Researcher: The target is an AraC effector-binding domain-containing protein: MNYRITELPQFHLTGPMLRTSVADNEGEKSIPKFWQSLMASGEFKTICALAQPQVFPDGTTFGVNAPDSENEDGFLYYVAVELAPLTASDYSVVTVAPGQWAVFSAVGEPSIAIPAVFKFVNSEFFANSDFASRREEPELEVYSDAPMDDNYVTEVWFPIQPKT

The starting design is an 85-residue minibinder: MKETYFLSGGGTVELEKVEKIKDEEGKEYVLFEVKEVKDKKGKKLKIDVELYEIAEEDLPKLLFELIEKIEELVEEEEEKKKKRR

Backbone model:
Amino acid sequence: MNYRITELPQFHLTGPMLRTSVADNEGEKSIPKFWQSLMASGEFKTICALAQPQVFPDGTTFGVNAPDSENEDGFLYYVAVELAPLTASDYSVVTVAPGQWAVFSAVGEPSIAIPAVFKFVNSEFFANSDFASRREEPELEVYSDAPMDDNYVTEVWFPIQPKT
Amino acid sequence: MKETYFLSGGGTVELEKVEKIKDEEGKEYVLFEVKEVKDKKGKKLKIDVELYEIAEEDLPKLLFELIEKIEELVEEEEEKKKKRR
Repeated sequence: MNYRITELPQFHLTGPMLRTSVADNEGEKSIPKFWQSLMASGEFKTICALAQPQVFPDGTTFGVNAPDSENEDGFLYYVAVELAPLTASDYSVVTVAPGQWAVFSAVGEPSIAIPAVFKFVNSEFFANSDFASRREEPELEVYSDAPMDDNYVTEVWFPIQPKT
Repeated sequence: MKETYFLSGGGTVELEKVEKIKDEEGKEYVLFEVKEVKDKKGKKLKIDVELYEIAEEDLPKLLFELIEKIEELVEEEEEKKKKRR
């Protein structure tokens, strides 16, 4: 699987949060319903209107997979947009530390392609590379506003650091 | 800005973002230069180096497709070396 390495400064993401887990494919069921609910209610349009592009292009939306410090068997999932520093939001704000990223392409239907990237990265990439995960930082699903067709590419961003 | 792409076959591609441009209709493109291509053994390959204009609106897909095409060229060069041995 092809990938690139890049470095970003600190940035901020804001949006509604879902507490979920990897157990019994709970996340694979709850996350699509979360997206569907936000879109059906009109809340997704409200979220997108908050966007203040800094590091990422205009029109970018995020699926944020963050550690749950209160439940080690789960994770926090956000549907988010970028905010400028020191901007107030009625939603949670996730501050992402500066550092390196490994960026992979999930080609096609996100519900199929994104899990395949996570599987490859977790089972092969970290084992076979000179990089380790920055475990305290979120893993990102990065959506452009291009038409969602069979050739759509979602970028999946993994926070990395050199192995010690 | 240069970024390194790591190919699944073990080679690398260095792309440099040169500038962003607009066409007559206002559509935005990012201009990339292929700076260096290496095979899986780290040997620098002579590939026709060009500037690539990539539409910004679909940049993730079009960059993915460009890197896949370059990987095909790397594999072709590796096959030529096998025939010369």

Where do they meet?

Modeller: The binder's first strand pairs with the target's N-terminal strand, Thr4 and Phe6 making backbone hydrogen bonds to target Ile5 and Tyr3. Its first helix lies across target Ser105, Val107, Asn151, Val153 and Glu155 and reaches Asn2. All structures and binding effects here are computed, not measured. Each candidate is compared with the parent, the best design so far.

Researcher: What happens to affinity with E3N+F6W+S8H?

Modeller: Predicted affinity falls sharply. In the parent, first-strand Glu3 forms a salt bridge with target Arg4, Phe6 rests against target Tyr3 and Ile5, and loop residue Ser8 meets target Met1 and Asn2. The candidate cannot be placed reliably, and no single replacement can be blamed.

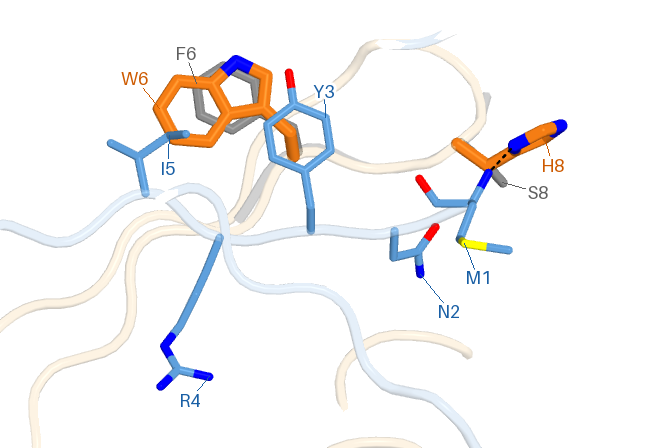
F6W and S8H beside target Met1 to Ile5, with old side chains gray, new ones orange and target residues blue. In every panel, a dashed line is a polar contact in that particular model; only those that persist from model to model count as bonds in the text.

Researcher: Is L7Y likely to reinforce the interaction?

Modeller: No, it is predicted to undermine it badly. Leu7, on the first strand, only grazes target Asn2, yet tyrosine leaves no dependable binding arrangement. That faint contact does not explain the loss.

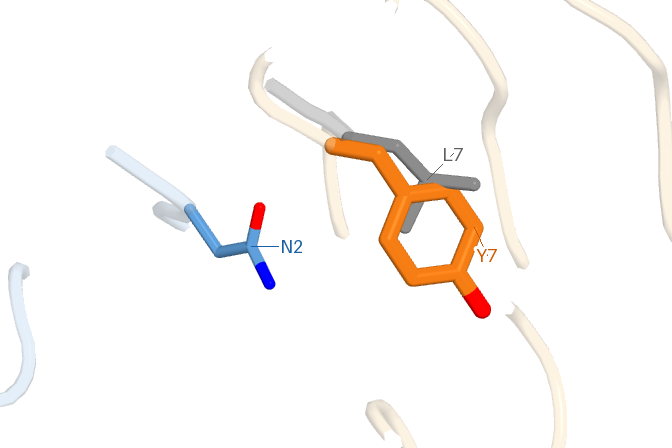
L7Y beside target Asn2.

Researcher: Does I67L gain affinity?

Modeller: No, it reduces predicted affinity. Helix residue Ile67 sits against target Asn2, whereas leucine hardly reaches it, and binder Glu71 loses its hydrogen bond to that asparagine. Moving the side chain's branch point may loosen the local fit.

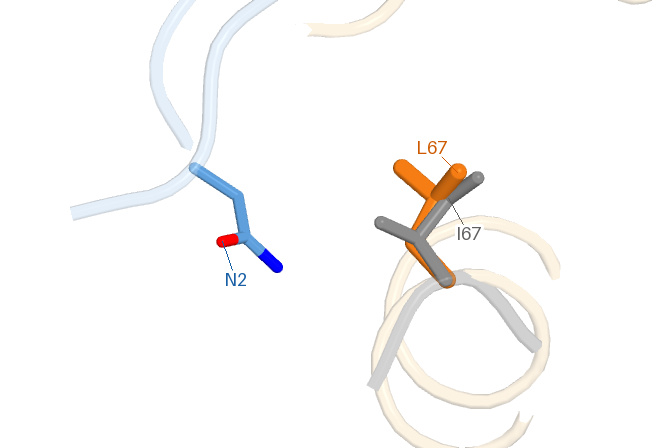
I67L beside target Asn2.

Researcher: Does E57F+K61R+E68P improve or worsen binding?

Modeller: It greatly worsens predicted binding. Loop residue 57 goes from skimming target Asp145 and Ala146 to leaning on Asp145, with a backbone hydrogen bond to Ser144. Helix residue 61 trades target Asn151 and Val153 for a salt bridge with Asp149, and residue 68 stops brushing target Asn2. Binder Phe64 and Glu71 also lose target Ser105 and Asn2, respectively. Proline may distort the helix, but its effect is not isolated.

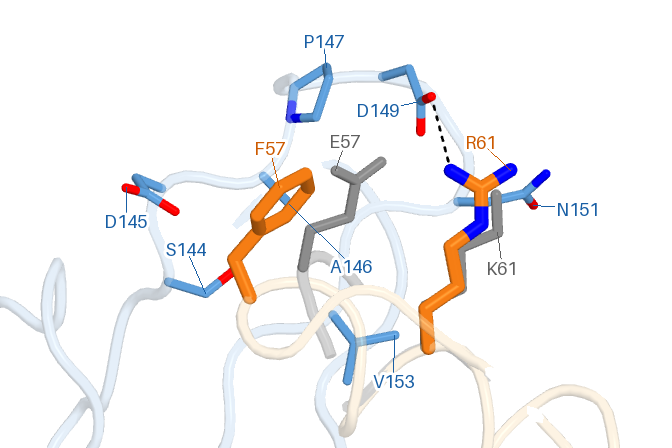
E57F and K61R with target Ser144, Asp145, Asp149, Asn151 and Val153.

Researcher: Would binding suffer with Y5T+P60K+K61R?

Modeller: Yes, modelled binding suffers severely. First-strand Tyr5 lies against target Arg4, which threonine scarcely reaches. In the helix, Lys60 keeps proline's contacts with target Val153 and Glu155 and adds a salt bridge to the latter, but brings positive charge near Arg4. Binder Arg61 holds target Asn151 but not Val153. Lost packing and repulsion could both contribute.

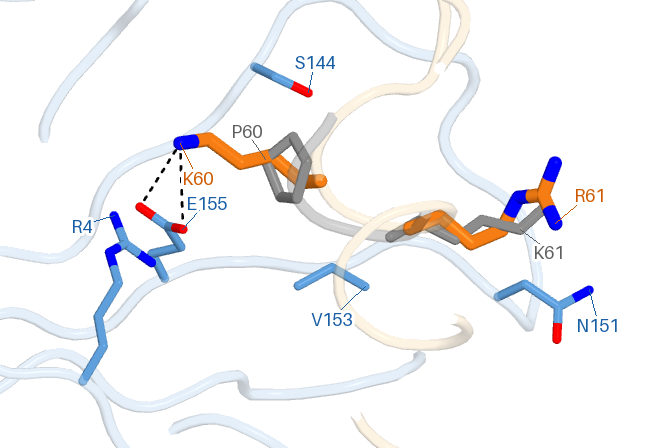
P60K and K61R with target Arg4, Asn151, Val153 and Glu155.

Researcher: Would F64N make a stronger or weaker binder?

Modeller: Neither; predicted binding is comparable, and the parent stays. Helix residue Phe64 covers target Ser105 and Val107, while asparagine meets only Ser105. The ring's hydrophobic contact therefore seems dispensable.

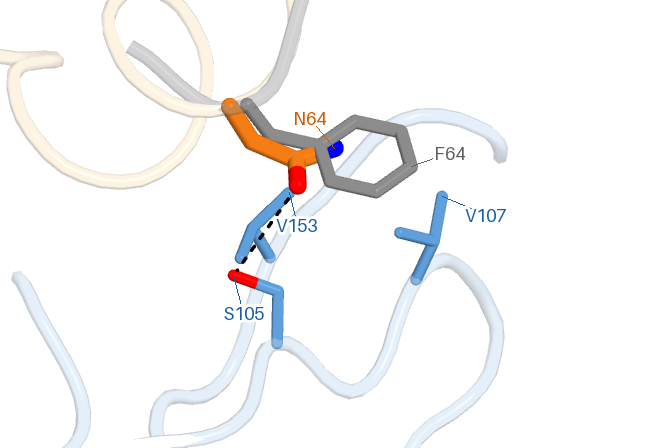
F64N with target Ser105, Val107 and Val153.

Researcher: How does affinity respond to Y5F+L7V+F64M?

Modeller: Computed affinity drops steeply. On the strand, Phe5 still meets target Arg4, and Val7 sits more snugly against target Asn2. Helix residue 64 keeps target Val107 and exchanges Ser105 for Val153. Elsewhere, binder Ser8 slips off target Met1, and Glu71 loses its bond to target Asn2. Those losses may matter, though which replacement causes them is unclear.

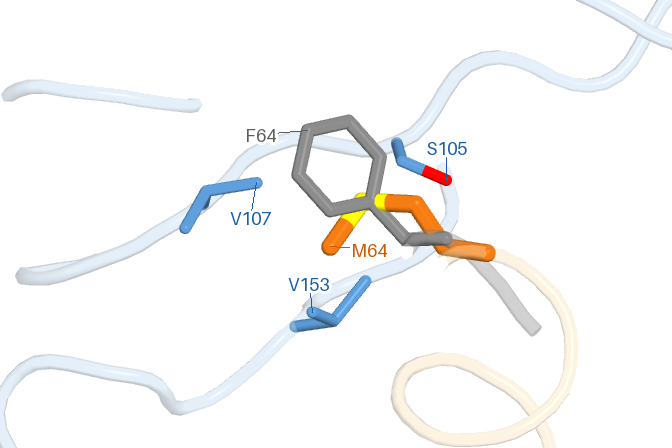
F64M with target Ser105, Val107 and Val153.

Researcher: Should L7E strengthen the interaction?

Modeller: No, it is expected to weaken it greatly. Leucine's light touch on target Asn2 gives way to a complex too uncertain to interpret. Since tyrosine also fares badly, Leu7 may support the binder's own strand or fold.

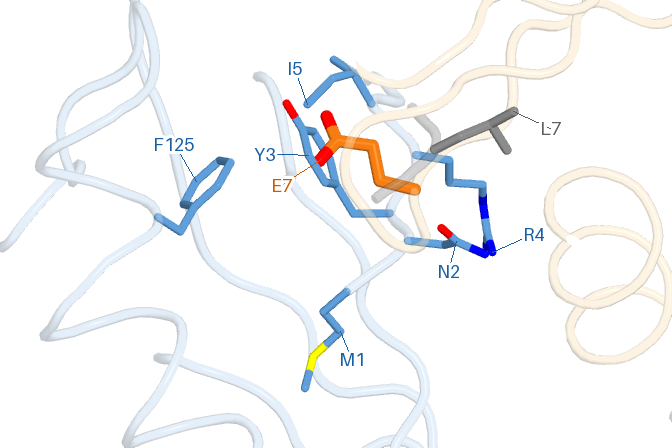
L7E laid onto the parent's pose, with target Met1 to Ile5 and Phe125.

Researcher: Is F6V+L7K+P60Y a gain in affinity?

Modeller: No, predicted affinity is much lower. Val6 keeps the strand pairing with target Tyr3 but loses Ile5, while Lys7, like leucine, only skims target Asn2. Tyr60 leaves target Val153 and Glu155 to hydrogen-bond with Arg4. The binder shifts, gaining contacts at target Met1 and Asn2, while its Lys61 loses Asn151 and Val153 and its Phe64 loses Ser105. Tyrosine's bulk might displace the helix, but the replacements are not separated.

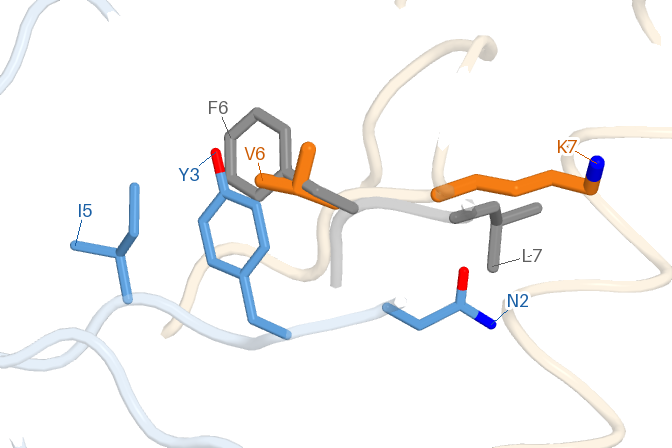
F6V and L7K with target Asn2, Tyr3 and Ile5.

Researcher: Does K61R alone improve or worsen binding?

Modeller: It improves predicted binding, and this candidate becomes the parent. Arginine keeps lysine's contacts from the helix to target Asn151 and Val153, and binder Asp58 now settles against target Ala146. Its broader, flat tip may seat this region better. The earlier losses involving K61R thus probably depend on the accompanying replacements.

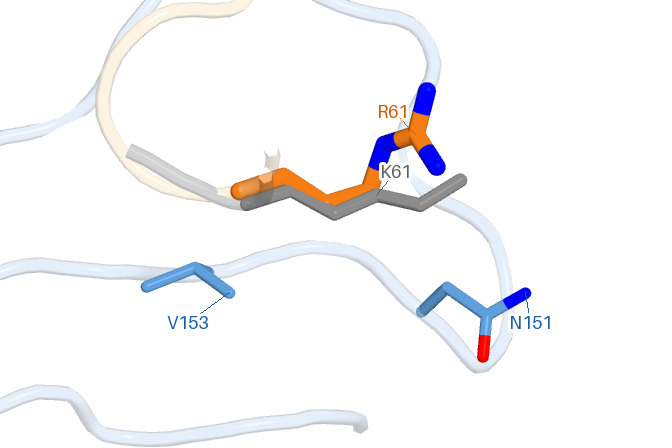
K61R with target Asn151 and Val153.

Researcher: Would binding suffer with T4I?

Modeller: No, it is predicted to hold steady, and the parent keeps threonine. Either residue pairs with target Ile5 through the backbone, and both are beta-branched and suit strands, which probably explains the tolerance.

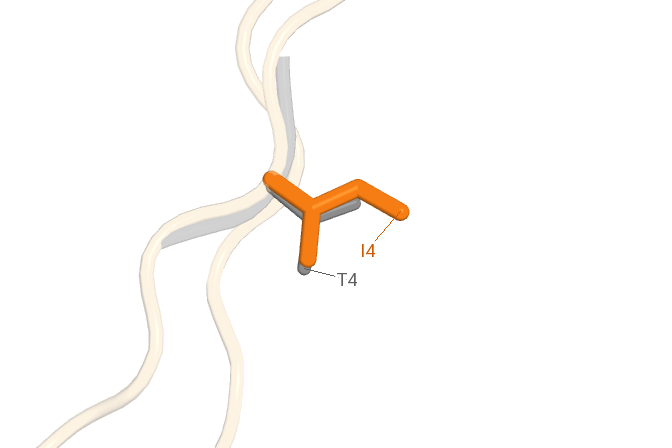
T4I, with no target residue close enough to draw.

Researcher: Would E3F+S8E+I54L give a stronger or weaker binder?

Modeller: Stronger, by prediction, and all three replacements carry forward. Strand residue 3 gives up its salt bridge with target Arg4 and its contacts with Thr6, instead laying a ring against Arg4; aromatic rings often suit arginine. Binder Tyr5 gains a hydrogen bond to that arginine too. Loop residue Glu8 keeps serine's contacts and adds a hydrogen bond to the backbone of target Met1. Residue 54, on the fourth strand, has no lasting target contact before or after. The credit cannot be divided among them.

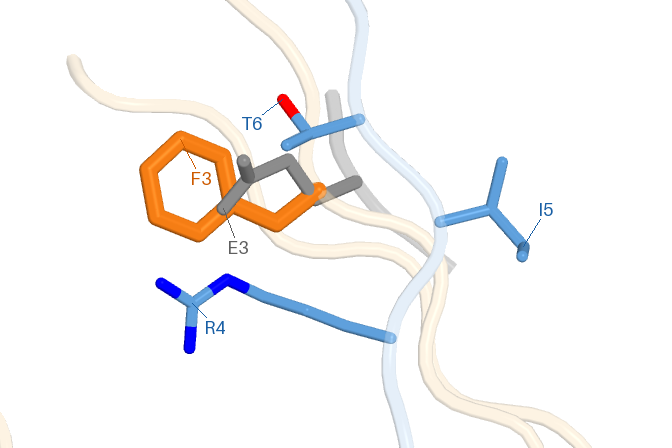
E3F with target Arg4, Ile5 and Thr6.

Researcher: What does E56K do to affinity?

Modeller: Predicted affinity falls. Loop residue Glu56 rests on target Pro57 in this parent, whereas lysine finds no stable partner. The lost contact or the reversed charge may be responsible.

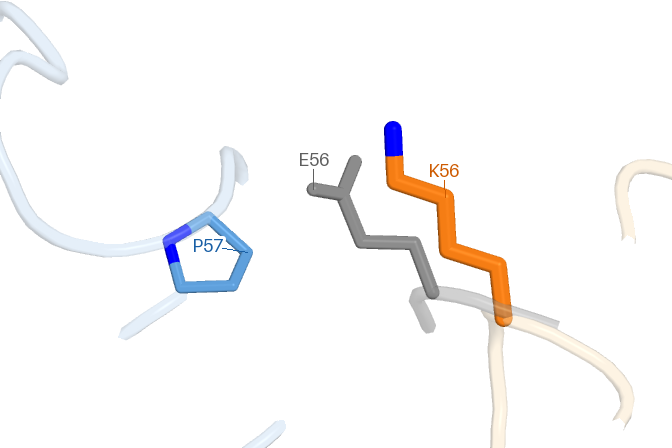
E56K beside target Pro57.

Researcher: Is E68Q likely to reinforce the interaction?

Modeller: No, the modelled strength stays about the same, so Glu68 remains. In this parent it hydrogen-bonds from the helix to target Asn2. Glutamine drops that bond, suggesting it contributes little.

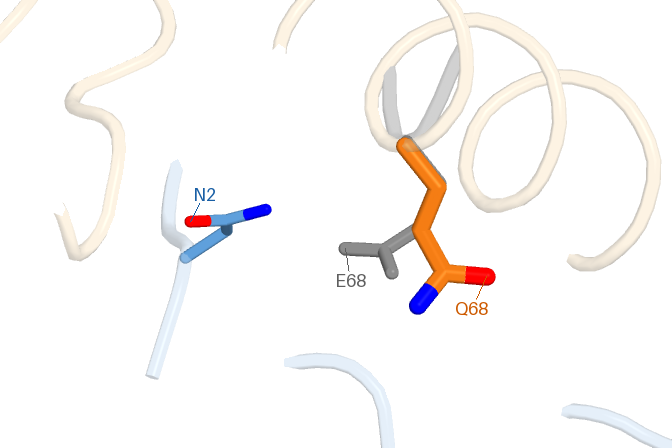
E68Q beside target Asn2.

Researcher: Does F6H gain affinity?

Modeller: No, predicted affinity is essentially unchanged, and Phe6 stays. Histidine loses target Ile5 but preserves the backbone bond and side-chain contact with Tyr3, so a smaller, more polar ring appears sufficient on this strand.

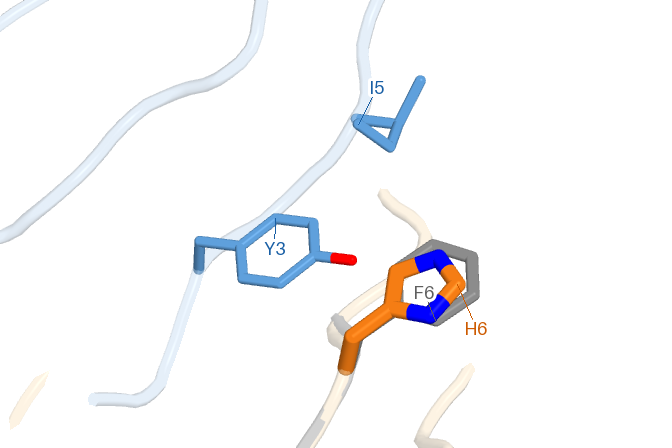
F6H with target Tyr3 and Ile5.

Researcher: Which design is best overall?

Modeller: The one carrying E3F+S8E+I54L+K61R, predicted to bind better than the start through a confidently modelled interface: MKFTYFLEGGGTVELEKVEKIKDEEGKEYVLFEVKEVKDKKGKKLKIDVELYELAEEDLPRLLFELIEKIEELVEEEEEKKKKRR

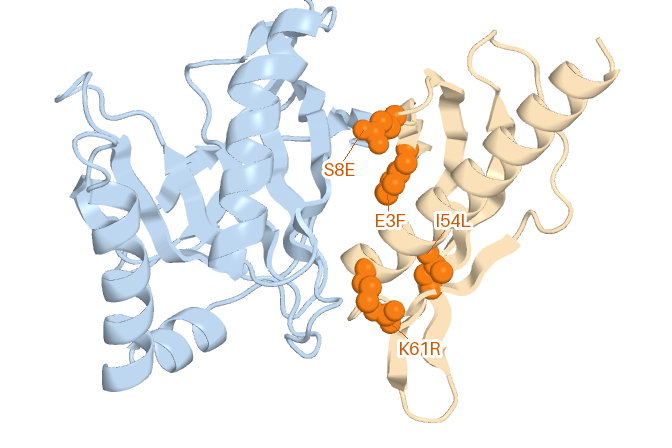
The final complex, with the target pale blue, the binder pale orange and side chains changed from the start as orange spheres.

Researcher: What does this target want from a binder?

Modeller: The predictions favor a strand whose residues 4 and 6 pair with target Ile5 and Tyr3, with threonine or isoleucine at 4, phenylalanine or histidine at 6, and leucine at 7. They also favor aromatic residues at 3 and 5 against target Arg4 and glutamate at 8 by target Met1, though Phe3 and Glu8 are supported only together with Leu54.

Around the helix, they favor Glu56 on target Pro57, compact Pro60 on target Val153 and Glu155, Arg61 on target Asn151 and Val153, and Ile67 and Glu71 at target Asn2. Binder positions 64 and 68 tolerate asparagine and glutamine, respectively. They disfavor tyrosine or glutamate at 7, lysine at 56 and leucine at 67, and, less certainly, large side chains at 60 or proline at 68.